The starting design was a 94-residue minibinder that laid two helices against a bacterial PTS EIIA type-4 domain-containing protein.

Target sequence: MVRVVVVAHDDLASHFLKSAEELLGTMEGVYARDFTRRQSTGELVDELGKLVDLSGGDDVFILTDFLGGSPCNCACHFIAKNNVWIISGVNLPMLIEIMMKKDKMPPAELCEVVIKAARDSIADVCAKFLEGVGARADETKGAS

Starting binder sequence: FVTEEEAKDPELAQDINIARIAVEGIVPDADPDEDILVAVQELPDGGLLLKVEIKHGGFDRTYISKIYNSIDFKLAMRKIANDYEEFLAELANQ

The two are predicted to dock like this:
Amino acid sequence: MVRVVVVAHDDLASHFLKSAEELLGTMEGVYARDFTRRQSTGELVDELGKLVDLSGGDDVFILTDFLGGSPCNCACHFIAKNNVWIISGVNLPMLIEIMMKKDKMPPAELCEVVIKAARDSIADVCAKFLEGVGARADETKGAS
Amino acid sequence: FVTEEEAKDPELAQDINIARIAVEGIVPDADPDEDILVAVQELPDGGLLLKVEIKHGGFDRTYISKIYNSIDFKLAMRKIANDYEEFLAELANQ
Repeated sequence: MVRVVVVAHDDLASHFLKSAEELLGTMEGVYARDFTRRQSTGELVDELGKLVDLSGGDDVFILTDFLGGSPCNCACHFIAKNNVWIISGVNLPMLIEIMMKKDKMPPAELCEVVIKAARDSIADVCAKFLEGVGARADETKGAS
Repeated sequence: FVTEEEAKDPELAQDINIARIAVEGIVPDADPDEDILVAVQELPDGGLLLKVEIKHGGFDRTYISKIYNSIDFKLAMRKIANDYEEFLAELANQ
């Protein structure tokens, strides 16, 4: 079973899980680690190491809030582990996608699918409307 | 080869930092300032030549890897980790 660990500043990770659970219902194999100013980076690395070790060789996806932040840097200690995958820039669509697909494909493919879903959710909403207008205009030109 | 401190591009410096942190995870008892050197050379075709030197506790190795994607990087780190684990296993059997 693929395990998912969300690691982020303050209480972001816990609230990502809470929001996802309200949308998906009961979730299994997902964990949150909140990084507060009261914790050292060494303590966070130790906590992540325990989660990675408890996986028993199952794949672990670590989702972090942003690249270069302490949560992400702490996760990078585990890059060489065969079963660890690290994705930064977590958003709710990313978490929902991984929870729905995590046991249905190889981890390298899962990584790509999840990142695409997260990126596709980020849009200039007005630009999405204009894409529809452009497609409609092209159909009119072709008919004309 | 350029180190993190020598890199003028912040994105390149971050790549070097990520690699150093990964090596620190492989050899957790090493002094990262004294025992580990990580440097890169940009390739004309857009990849990186990643150099990792480790000198710690009798484990003395230099690795040079071509990195074009995340799989290349992960495999380069896995090779170092496997070599270090084998080294530790050999020490335990002496």

Nothing here was measured in the laboratory: the structures and the effects on binding were all predicted by computation.

From the binder's first helix, Gln14 met the target's Leu67, Ile18 rested on Cys76, and Ile21 lay across Asn73, Cys76 and His77, all three in a target helix. Binder Ala22 and Ile26 reached Ile79 and Ala80, respectively, in the loop that followed. From the second helix, Phe73 leaned on the target's Ile79, and Met77 covered Ile79 and Ala80. Binder Lys74 donated hydrogen bonds to the target backbone at Ile79, Lys81 and Val84, while Arg78 lay against the target's Asn82 and bonded to its side chain and backbone.

The first trial, K74R/R78E, scored below the starting design, which remained the incumbent, the best design so far. The variant could not be placed reliably on the target. Arginine may have fitted poorly among the backbone carbonyls that received Lys74, and glutamate could not donate hydrogen bonds as Arg78 had.

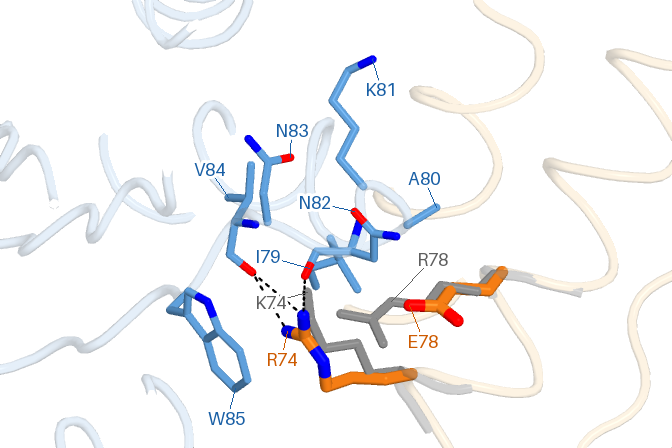
K74R/R78E near the target's Ile79, Lys81, Asn82 and Val84, with old side chains in gray, new ones in orange and target residues in blue. Throughout, dashed lines are the polar contacts of just the one model drawn; the text follows the consensus of the predictions, so the two can differ.

For I18L/R78K, the predicted effect was strongly negative. No dependable binding mode emerged, although both replacements were conservative. Leucine branches differently from the isoleucine that had rested on target Cys76, and lysine keeps arginine's charge without its broad guanidinium group, so shape may have mattered at either site.

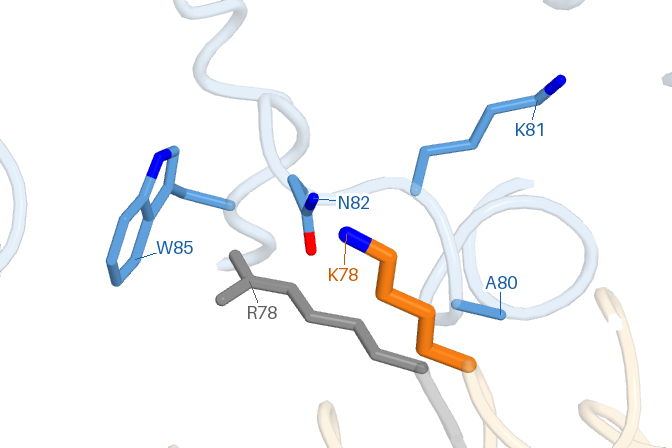
R78K beside the target's Ala80, Lys81, Asn82 and Trp85.

I18F/F73Y scored far below the incumbent. Its placement was uncertain, leaving the new contacts unknown. A phenyl ring might have crowded the target's Cys76, or the tyrosine hydroxyl might have been unwelcome beside the nonpolar Ile79.

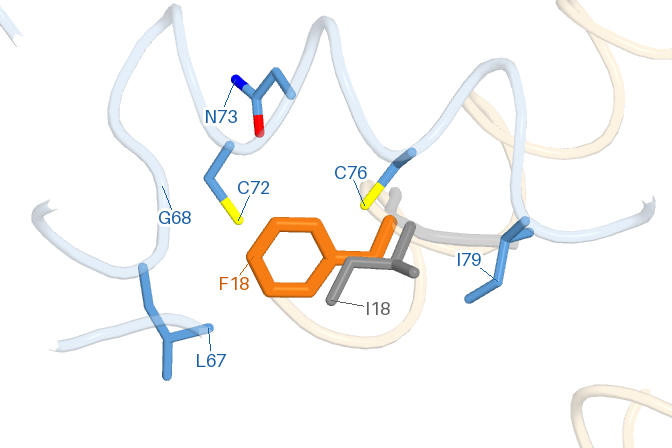
I18F among the target's Leu67, Asn73, Cys76 and Ile79.

K74Q/A81Q had a large negative predicted effect and yielded no trustworthy complex. Binder Ala81 had only grazed the target's Ala80, whereas Lys74 had been bonded to its backbone. A shorter, neutral glutamine plausibly served those carbonyls less well, though added bulk at position 81 could also have contributed.

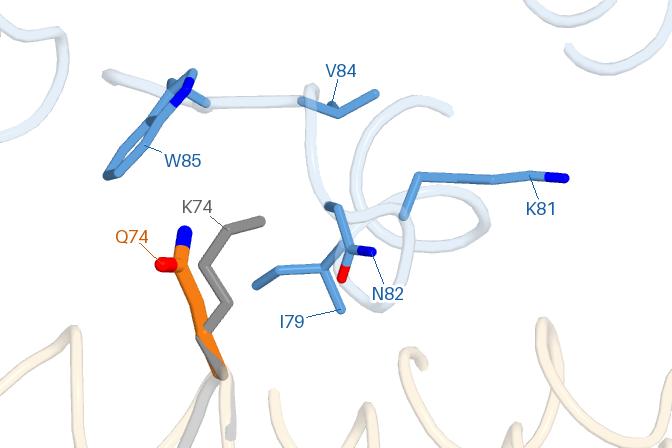
K74Q with the target's Ile79, Lys81 and Val84.

With I21T/R78E, the design scored far below the incumbent, and its position on the target was unresolved. Threonine offered the target helix less surface than isoleucine had, while glutamate again removed the arginine that held the target's Asn82. Either could have been responsible.

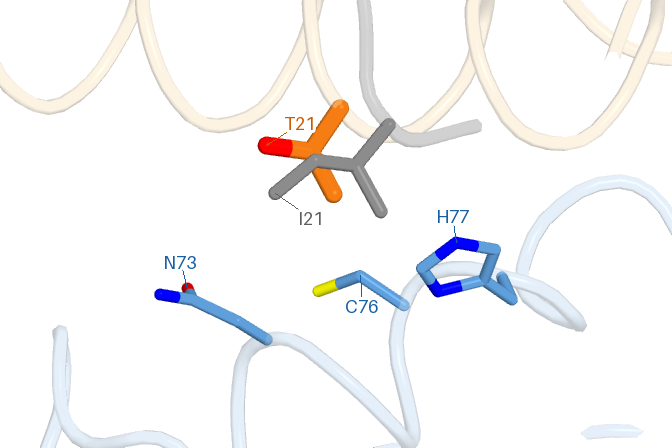
I21T facing the target's Asn73, Cys76 and His77.

The predicted effect of G25L/R78Y was strongly negative, with no credible docking arrangement. Binder Gly25 had lain just within reach of target His77, where leucine may have lacked room. Tyrosine was also unlikely to reproduce arginine's hydrogen bonds to Asn82.

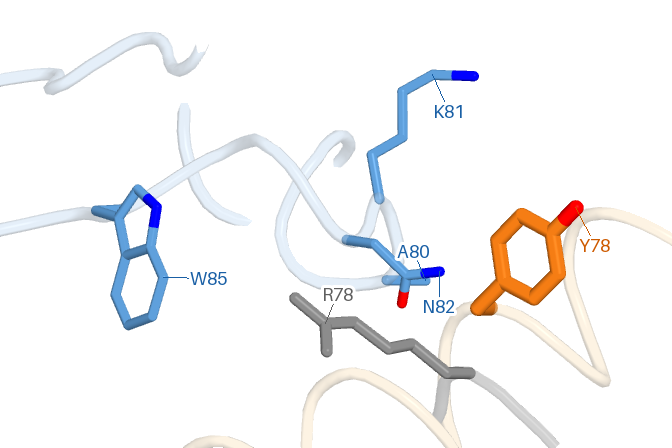
R78Y near the target's Lys81, Asn82 and Trp85.

K74H/M77N scored far below the incumbent and could not be docked with any certainty. Histidine is shorter than lysine and usually neutral, so it probably matched the target's backbone carbonyls poorly. Asparagine put a small polar group where methionine had covered the target's Ile79 and Ala80.

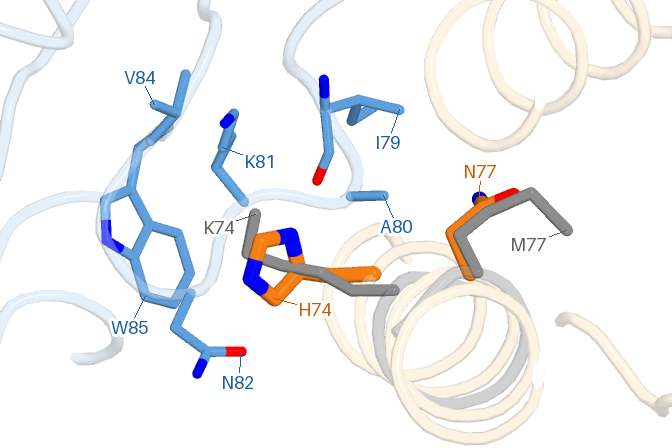
K74H/M77N alongside the target's Ile79, Ala80, Lys81 and Val84.

A22L/R78K brought a large negative predicted effect. The geometry of the complex was again in doubt. Binder Ala22 had already reached target Ile79 with only a methyl group, so leucine may have been too large, but the accompanying loss of Arg78 prevented a firm attribution.

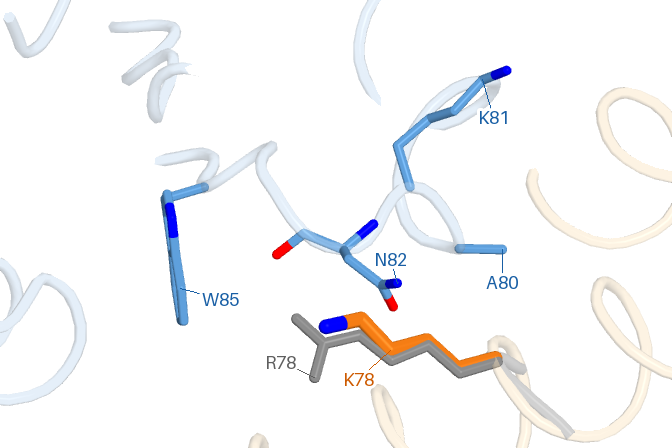
R78K, with the variant laid onto the earlier design's pose, near the target's Lys81 and Asn82.

The trial of E24A/A81E scored far below the incumbent and gave no reliable structure for the pair. The original residues had merely brushed the target's His77 and Ala80, respectively, so their contacts did not explain a loss of this size.

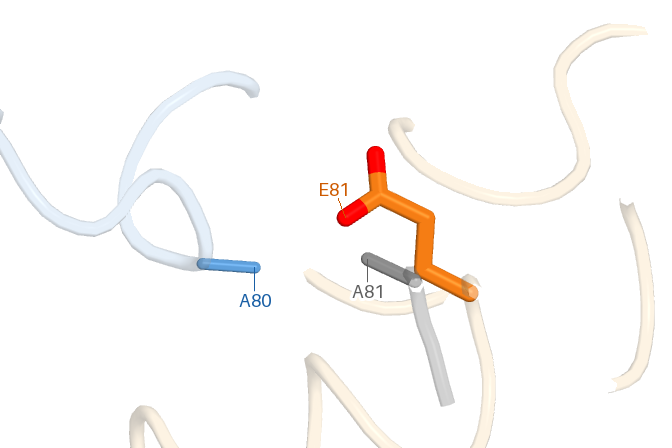
A81E next to the target's Ala80.

For L37F/F73L, the predicted effect was positive, and the variant became the incumbent. Binder position 37, in a strand, had no persistent target contact before or after, and Leu73 did not steadily keep the contact that Phe73 had made with target Ile79. The interface thus offered no explanation. Better packing within the binder was one possibility.

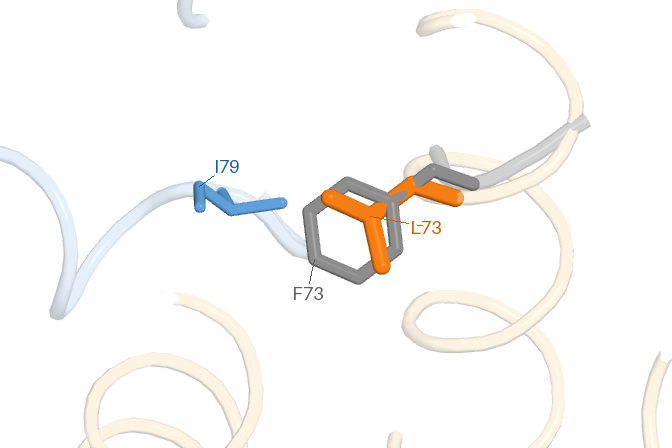
F73L beside the target's Ile79.

Added to that design, I21E/L88E scored above it and was carried forward. Glu21 gave up isoleucine's contact with target Cys76, stayed against Asn73 and His77, and formed a hydrogen bond to His77. Nearby, binder Asn17 gained a hydrogen bond to Asn73. A polar side chain seemed to suit this polar face of the target helix, although Glu88, which like Leu88 made no lasting target contact, may have helped indirectly.

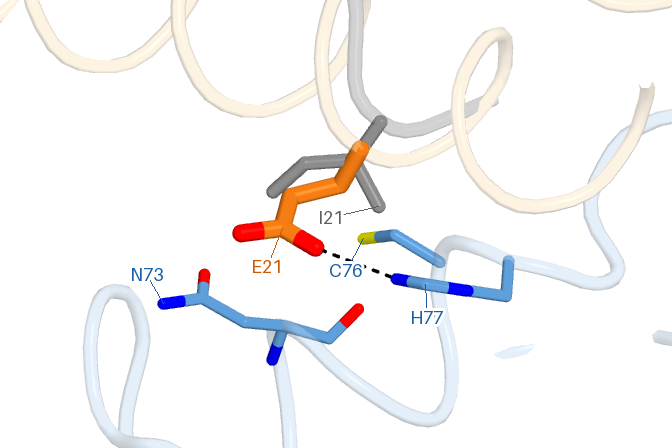
I21E against the target's Asn73, Cys76 and His77.

N17Y/A22G had a strongly negative predicted effect, and no convincing placement was found. It removed both the amide that had bonded to target Asn73 and the methyl group that had met Ile79. Glycine may also have destabilized the binder's first helix.

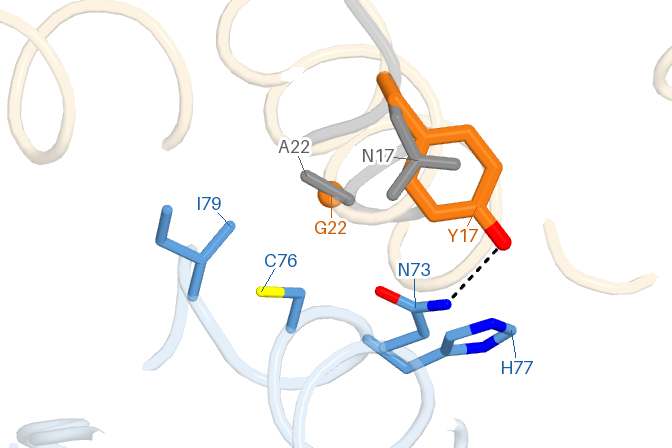
N17Y/A22G with the target's Asn73, Cys76, His77 and Ile79.

E24S/L73A scored far below the incumbent. Ser24 skimmed target His77 much as glutamate had. Binder Leu73, which in this incumbent did rest on target Ile79, gave way to an alanine with no stable contact, and Glu21 lost its packing against His77. Looser packing at both sites was a plausible cause.

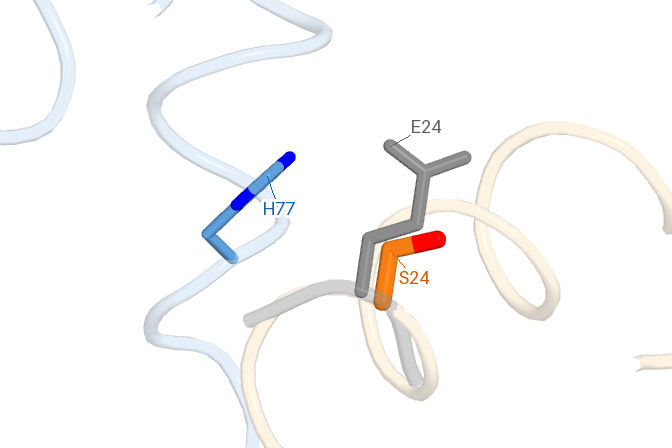
E24S near the target's His77.

The predicted effect of E21I/A81N was negative. Isoleucine regained the contact with target Cys76, and Asn81 lay more fully against Ala80 than alanine had, but the hydrogen bond from binder Asn17 to target Asn73 disappeared, as did that from Glu21 to His77. The added packing apparently did not repay the lost polar interactions.

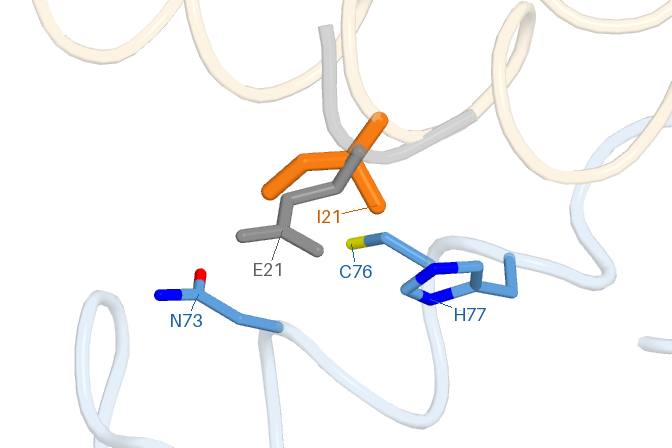
E21I opposite the target's Asn73, Cys76 and His77.

E21N/L75E scored above the incumbent and took its place. Asn21 still lay against the target's Asn73 and His77 but lacked glutamate's hydrogen bond to His77, which suggested that this bond was dispensable. Binder position 75 had no sustained target contact as either residue. The contacts did not account for the gain, and neither replacement could be credited alone.

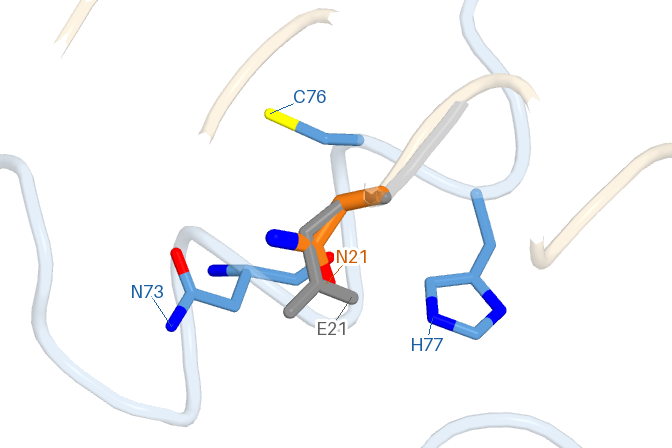
E21N beside the target's Asn73, Cys76 and His77.

With E24D/I26L, the predicted effect was strongly negative. Asp24 settled more closely on target His77, and binder Arg78 gained a hydrogen bond to the backbone of Ala80. However, Leu26 only grazed Ala80, where isoleucine had packed, and binder Asn21, Met77 and Arg78 lost their packing on His77, Ile79 and Asn82, respectively. Two modest replacements appeared to have disturbed the seating of both helices.

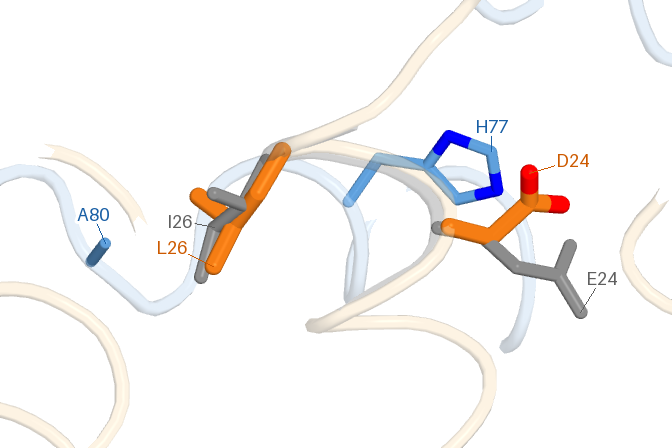
E24D/I26L with the target's His77 and Ala80.

Q14A/N21T scored far below the incumbent. Alanine lost glutamine's contact with target Leu67, and Thr21 kept His77 but exchanged Asn73 for Cys76. On the other helix, binder Arg78 lost its hydrogen bond to target Asn82, perhaps because the binder had shifted as a whole.

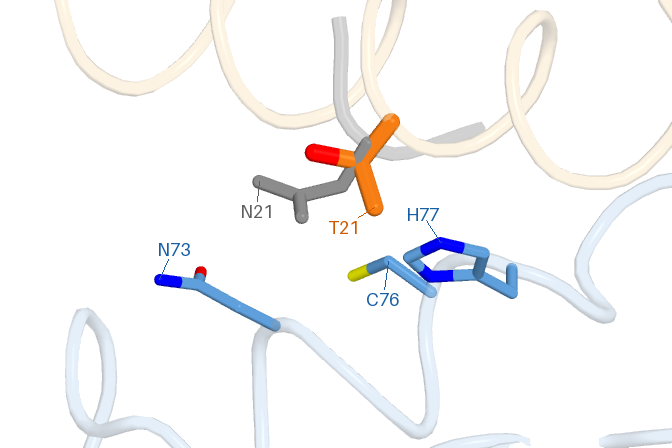
N21T facing the target's Asn73, Cys76 and His77.

E24D/R78Y had a negative predicted effect. Asp24, like glutamate, made only glancing contact with target His77. Tyr78 spread over the target's Ala80, Lys81 and Asn82, and binder Asn21 gained contact with Cys76, but arginine's hydrogen bond to Asn82 was gone. Broader coverage of the loop seemed a poor substitute for that bond.

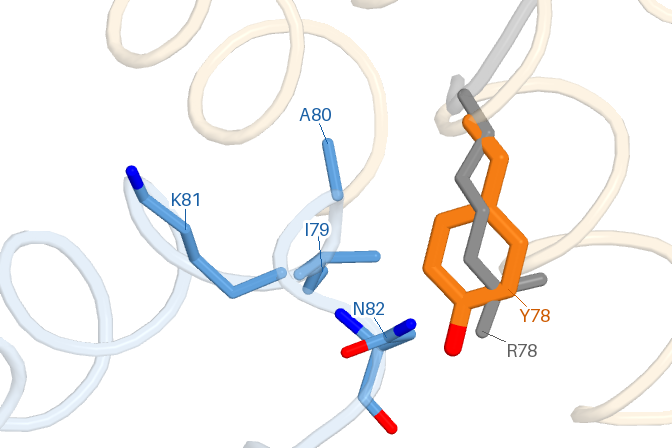
R78Y along the target's Ile79, Ala80, Lys81 and Asn82.

The A22V/M77V variant scored far below the incumbent. Val22 added target Cys76 to alanine's contact with Ile79, whereas Val77 kept Ala80 but no longer reached Ile79. Binder Lys74, though unchanged, lost its hydrogen bonds to the backbone of Ile79 and Lys81. The original nonpolar packing may have held the lysine in register with the target loop.

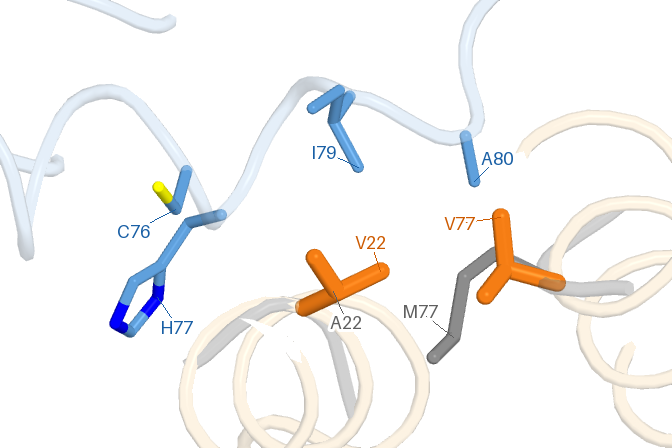
A22V/M77V near the target's Cys76, His77, Ile79 and Ala80.

The best design was therefore the one reached with E21N/L75E, which carried I21N/L37F/F73L/L75E/L88E relative to the start. It scored far above the starting design, and its interface was predicted with confidence.

Final binder sequence: FVTEEEAKDPELAQDINIARNAVEGIVPDADPDEDIFVAVQELPDGGLLLKVEIKHGGFDRTYISKIYNSIDLKEAMRKIANDYEEFEAELANQ

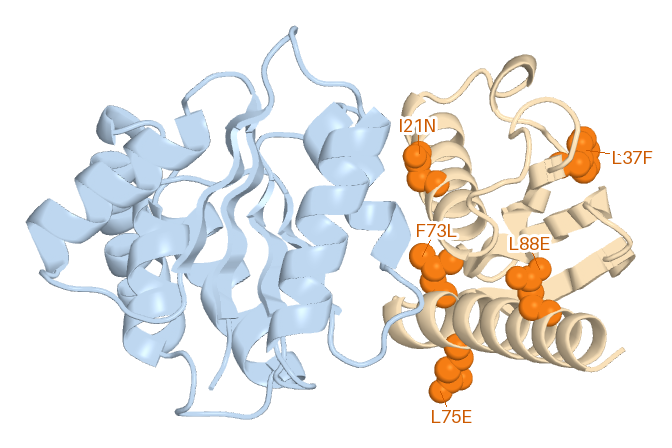
The whole final complex, with the target in pale blue, the binder in pale orange and side chains that differ from the start as orange spheres.

Because replacements always came in pairs, the preferences at single positions remained inferences. At the target loop, the predictions favored long hydrogen-bond donors on the binder: Lys74 for the backbone of Ile79, Lys81 and the adjoining Val84, and Arg78 for Asn82. Beside these they favored closely fitted nonpolar side chains, with binder Ile18 on Cys76, a small Ala22 on Ile79, Ile26 on Ala80 and a long, flexible Met77 across Ile79 and Ala80. Polar residues were preferred toward the other end of the site, with binder Gln14 reaching Leu67, Asn17 bonding to Asn73, and asparagine or glutamate at position 21 facing Asn73 and His77.

The predictions disfavored designs that replaced the binder's Lys74 or Arg78, even with the charge preserved, that reshaped positions 18, 22, 26 or 77, or that enlarged Ala81 or altered Glu24. They also went against extra packing that came at the cost of existing hydrogen bonds. The favored designs kept the hold on the target loop and changed only binder positions 21 and 73 and residues with no steady part in the interface.